# A nanobody against a DUF4178 domain-containing protein

The target was a DUF4178 domain-containing protein from unclassified Candidatus Riflebacteria, possibly a single domain of it.

Target sequence: MPVNLTCPSCGNIINQVTRSPQIVVCSACNSTHILNSGRLEDVGKSAILTEYPSIFELYKSYRHKDWKFTPVGRVRYDYGDGFWDEWYVRSDGGKESWVSVDEGEIAIEALAHKNIQVPPFDEINVGGTLMINRIKMTVIEKNSCTMIGAQGELPFKIVPNDTYNYIDLLGPRRVSFTIEYQGDVIDCYKGVWIDPFDITKA

Starting nanobody, numbered sequentially along the chain: QVQLVESGGGLVQPGGRLRLSCAASGFTGKIRAMQWYRQSPGTERELVAAIFSRGGSTDYGDSVKGRFTISRDNAKTTVYLEMNSLKPEDTATYYCSAYNEFELYWGRGTQVTVSS

All the structures and effects described here came from computer models, and none was checked in the laboratory.

## The arginines of CDR2 and CDR1

We begin in CDR2 with R54K, whose predicted effect was negative. In the starting design, our first baseline, the binder's R54 packed against the target's Y79 and W84, formed a salt bridge with its D102, and hydrogen-bonded to Y166 and, through a backbone contact, to N143. The lysine variant could not be placed on the target with confidence. Lysine keeps the charge, so this site probably asked for more: arginine's flat guanidinium group can lie against aromatic rings while donating hydrogen bonds in several directions.

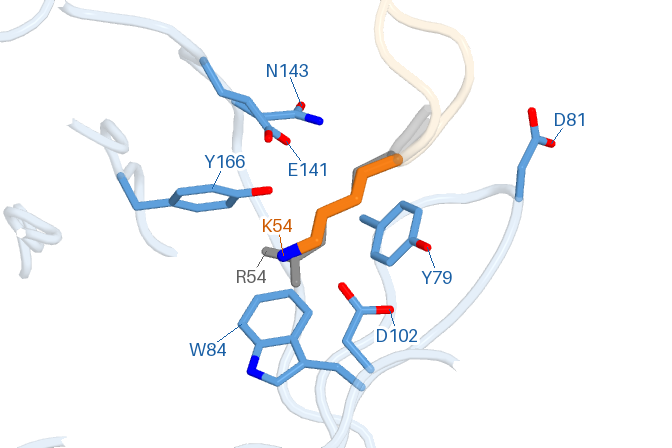
R54K near the target's Y79, W84, D102 and Y166, with the old side chain in gray, the new one in orange and target residues in blue. Only one of the repeated predictions is pictured each time, with dashes for its possible hydrogen bonds; some don't hold up in repeat predictions, and the text doesn't count them.

R32T, in CDR1, also had a negative predicted effect. The binder's R32 had paired with the target's D102 and rested against its W193, whereas the threonine variant had no reliable binding mode. A short, neutral side chain presumably could neither reach the acid nor cover the ring.

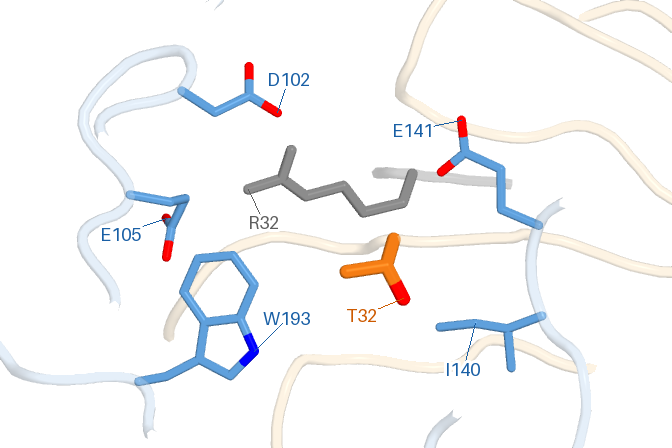
R32T with the target's D102, E105, E141 and W193.

## The margins of CDR1 and the CDR2 surface

For G29Q, the predicted effect was neutral. The binder's glycine only grazed the target's E105, and glutamine did the same. Next door, the binder's K30 gained a salt bridge to the target's D102, but that brought no overall advantage, and the baseline stayed.

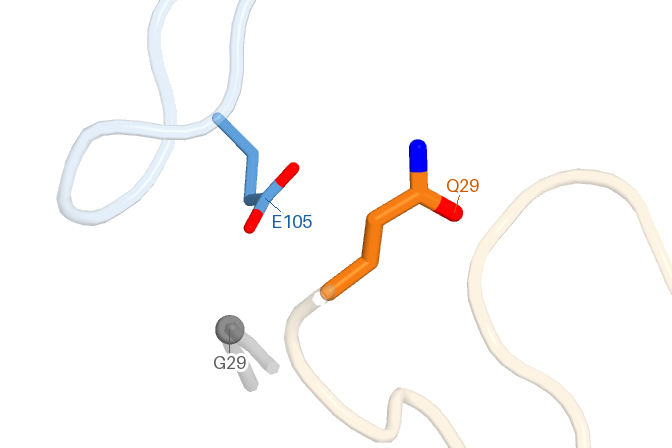
G29Q beside the target's E105.

D59T, in CDR2, came out neutral as well. The binder's aspartate had brushed the target's V126, and threonine packed against it. A methyl group is a reasonable neighbor for valine, but the closer contact made no evident difference, and the aspartate was retained.

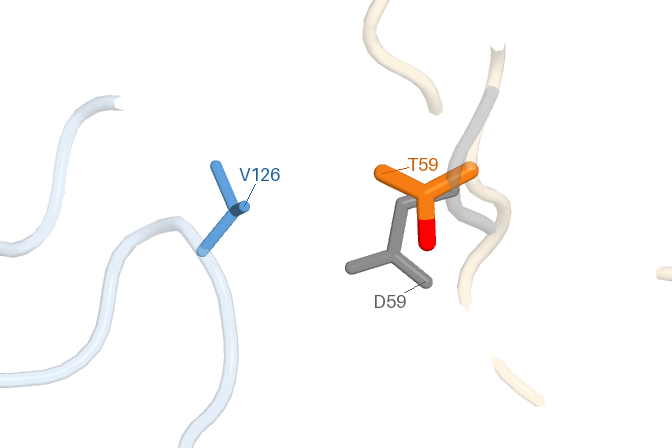
D59T beside the target's V126.

The next variant combined S57E in CDR2 with L104F in CDR3, and the predicted effect was negative. The binder's S57 had hydrogen-bonded to the target's N143, while its L104 lightly touched the target's L170. With both replaced, the model settled on no trustworthy complex. Glutamate may have been too long or too acidic for its site, or phenylalanine too bulky, and we cannot tell which mattered.

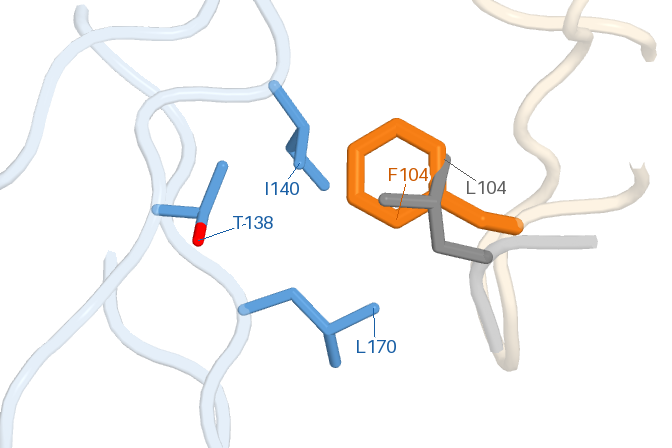
L104F with the target's T138, I140 and L170.

With S57T, the predicted effect was positive, and this variant became the baseline. Threonine kept the hydrogen bond that serine had made to the target's N143, and over in CDR3 the binder's E101 now packed against the target's E105. These contacts do not really explain the gain. One possibility is that the branched side chain steadied the local structure while preserving the hydroxyl.

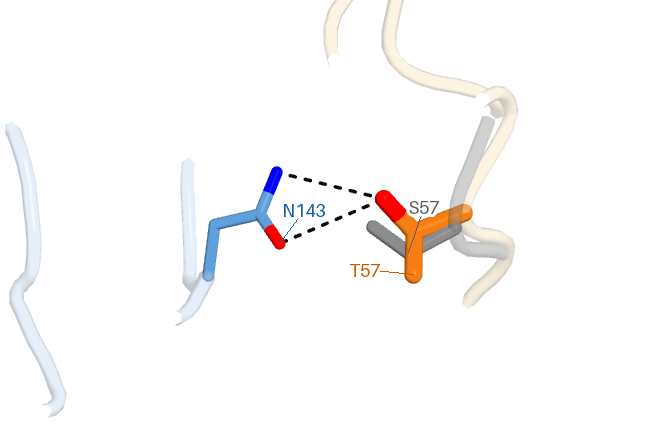
S57T beside the target's N143.

G29Y together with G56H had a strongly negative predicted effect. These binder glycines, in CDR1 and CDR2, had made only glancing contact with the target's E105 and D81, respectively, and the variant had no dependable placement. Rings might have crowded the interface, or a loop might have needed the backbone angles that glycine allows. Position 29 had already accepted glutamine, which casts some suspicion on position 56, but tyrosine is bulkier and neither replacement was tried alone.

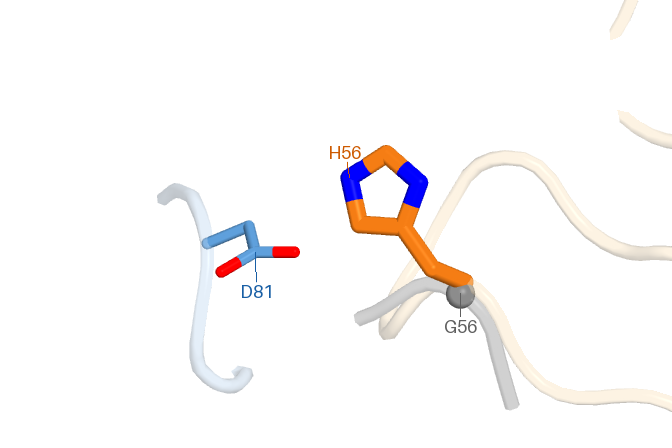
G56H beside the target's D81.

## CDR3 and the side chains around I140

Moving to CDR3, F102K was neutral in its predicted effect and was not carried forward. The binder's phenylalanine lay against the target's R174 and W193, and lysine kept only the tryptophan contact. Meanwhile, the binder's E103 packed against the target's R174, and the binder's K30 gained a salt bridge to the target's D102. Apparently a ring was not essential here, perhaps because lysine's hydrocarbon stem could also lie along the tryptophan.

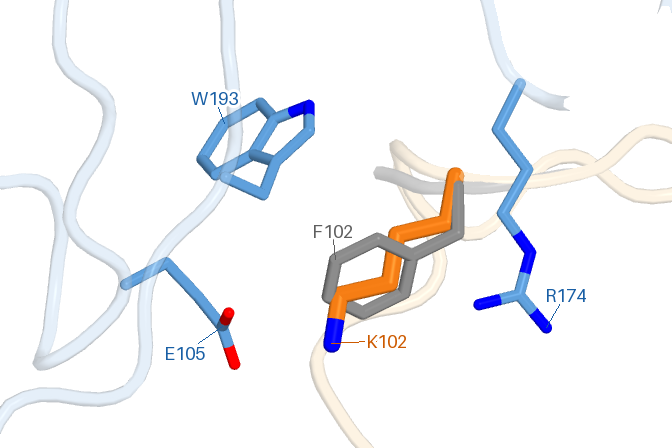
F102K with the target's E105, R174 and W193.

Back in CDR2, the predicted effect of A50R with G55A was large and negative. The binder's A50 had just reached the target's V126, and its G55 had made a backbone hydrogen bond to the target's D81. No convincing complex emerged for the variant. Arginine could have forced a long, charged group into a small space beside a valine, or alanine could have distorted the turn at position 55. The pairing left the cause open.

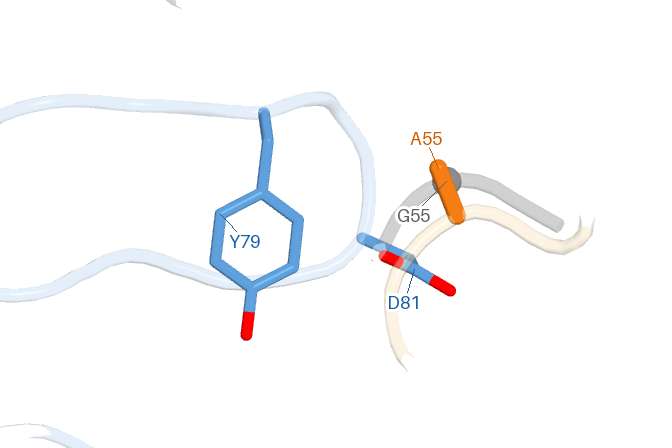
G55A near the target's Y79 and D81, with the variant laid onto the earlier design's pose.

At position 32 of the binder, R32H gave a negative predicted effect. In this baseline the arginine only skimmed the target's E141 and W193, yet the histidine variant could not be docked reliably. Those light contacts alone hardly account for the result. Histidine and threonine both lack arginine's reach and dependable positive charge, so a long cation may have mattered near these acidic target residues even without a fixed partner.

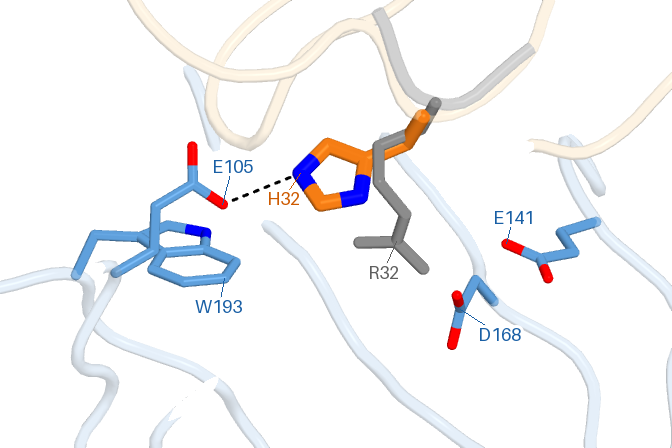
R32H with the target's E105, E141, D168 and W193.

Nearby in CDR1, the predicted effect of K30N was negative. The binder's lysine had hydrogen-bonded to the target's Y79, and had packed against and formed a salt bridge with the target's E103. With asparagine, the position of the nanobody became uncertain. An amide can still hydrogen-bond, so the loss of charge and length is the likelier explanation.

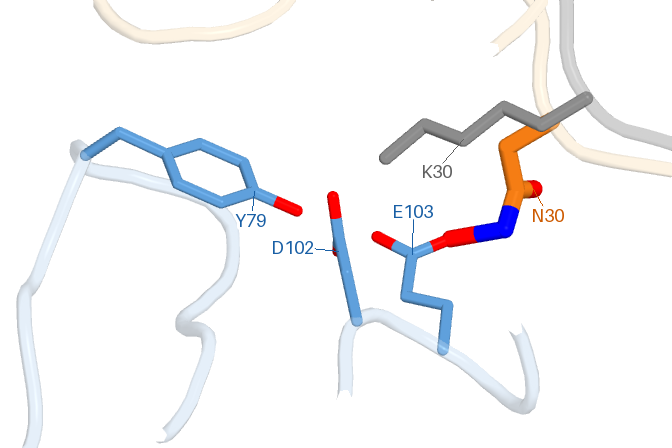
K30N with the target's Y79, D102 and E103.

A33V added little more than a pair of methyl groups, and its predicted effect was strongly negative. The binder's alanine had been in faint contact with the target's I140, and the valine variant yielded no credible arrangement of the two proteins. Notice that a faint contact need not mean spare room. A branched side chain may have collided with the target or disturbed the binder's own packing.

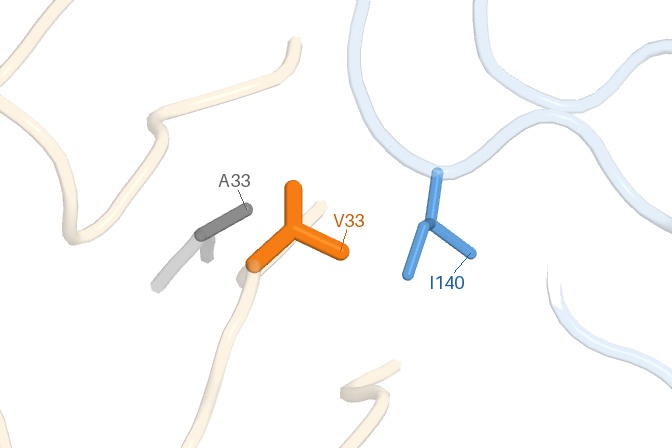
A33V beside the target's I140.

## CDR3 along W193 and E105

E101S and F102M, made together, had a positive predicted effect and joined S57T in the baseline. The binder's E101 had packed against the target's E105 and W193 and sat close to the like charge of the target's D102. Serine removed that charge, hydrogen-bonded to E105, and kept both the packing and a backbone hydrogen bond with W193. Methionine covered the target's R174 and W193, as phenylalanine had, and the binder's K30 gained a salt bridge to the target's D102. Relief of repulsion is a plausible reason for the gain, although neither replacement can be credited separately.

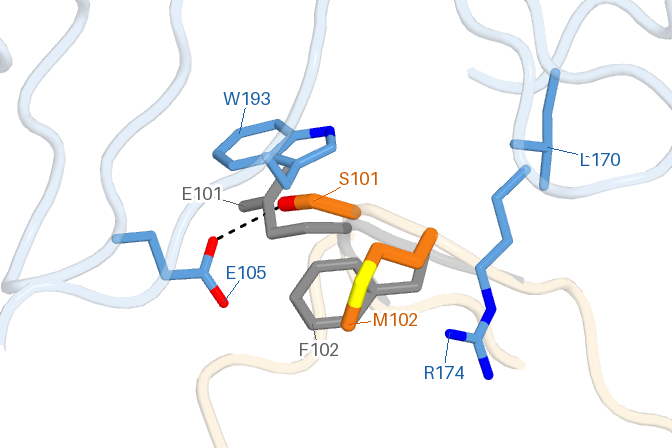
E101S and F102M with the target's E105, L170, R174 and W193.

From there, S101G left the prediction essentially unchanged, a neutral effect, so serine stayed. Glycine gave up the hydrogen bond to the target's E105 and the packing on its W193 but preserved the backbone bond to W193, while the binder's K30 picked up a hydrogen bond to the target's Y79. The serine hydroxyl therefore seemed dispensable. That fits the idea that being small and uncharged was what counted at this position.

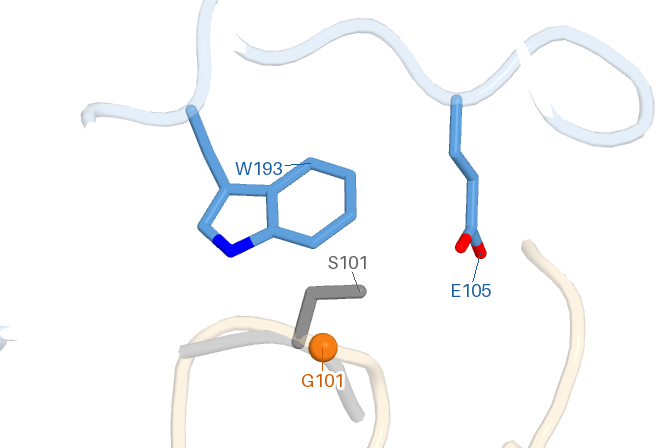
S101G with the target's E105 and W193.

For N100Q, the predicted effect was large and positive, and the replacement was kept. The binder's asparagine had no steady contact with the target, and glutamine merely grazed the target's E105. The changes lay around it. The binder's S101 exchanged its backbone hydrogen bond to the target's W193 for one to E105, and the binder's K30 gained a hydrogen bond to the target's Y79 and packing against its D102. The longer side chain may have reseated CDR3 and its neighbors, since its own contact seems too slight to explain the result.

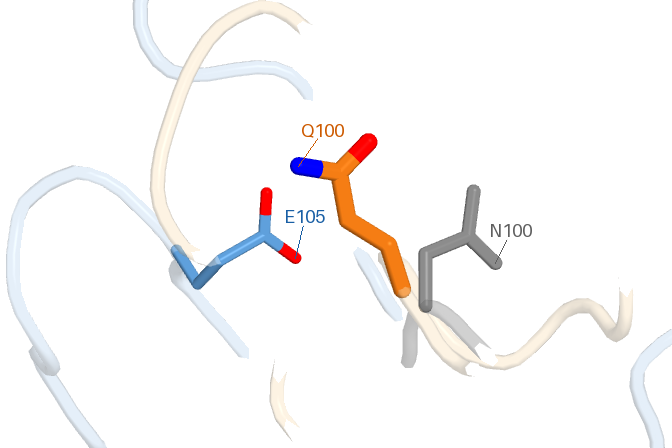
N100Q beside the target's E105.

## The whole interface

The best design carried S57T, N100Q, E101S and F102M. It fared far better in the predictions than the starting nanobody, and its interface was modelled with confidence.

Final sequence: QVQLVESGGGLVQPGGRLRLSCAASGFTGKIRAMQWYRQSPGTERELVAAIFSRGGTTDYGDSVKGRFTISRDNAKTTVYLEMNSLKPEDTATYYCSAYQSMELYWGRGTQVTVSS

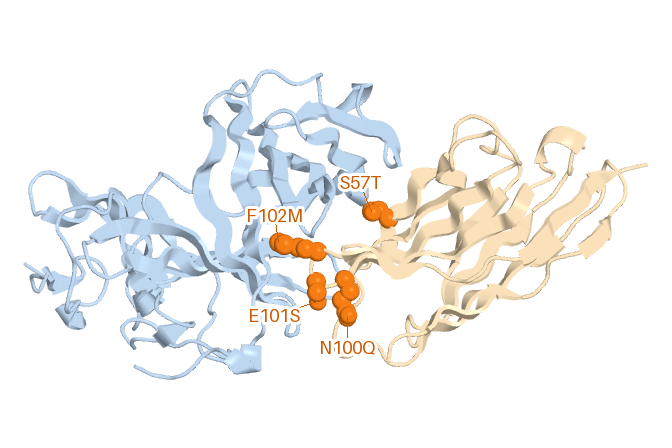
The final complex, with the target in pale blue, the binder in pale orange and the side chains that differ from the start as orange spheres.

So what did this target want? The predictions favored long, positive side chains facing its acidic residues. In the final model, the binder's K30 paired with the target's D102 and E103, and its R32 with the target's E141 and D168. The binder's R54 bridged to the target's D102 while lying against Y79 and W84, a role for which even lysine was a poorer choice.

Hydrophobic packing accompanied those charges, with the binder's L47 and F52 on the target's V126, and its Y99 and L104 on the target's I140 and L170. The binder's Q35 hydrogen-bonded to the backbone of the target's I140, and its E103 paired with the target's R174. Of these binder residues only L104 was varied, and never alone, so their importance is inferred from the structure.

Elsewhere on the binder, the predictions favored threonine at 57 for the target's N143 and glutamine at 100. They also favored a small, uncharged residue at 101 combined with methionine at 102, which spread across the target's R174, S176, G191, V192 and W193. They argued against shortening or neutralizing K30, R32 or R54, against enlarging A33, and probably against an acid at 101. Added bulk at the binder's A50, G55 and G56 also called for caution, although that evidence came only from paired replacements.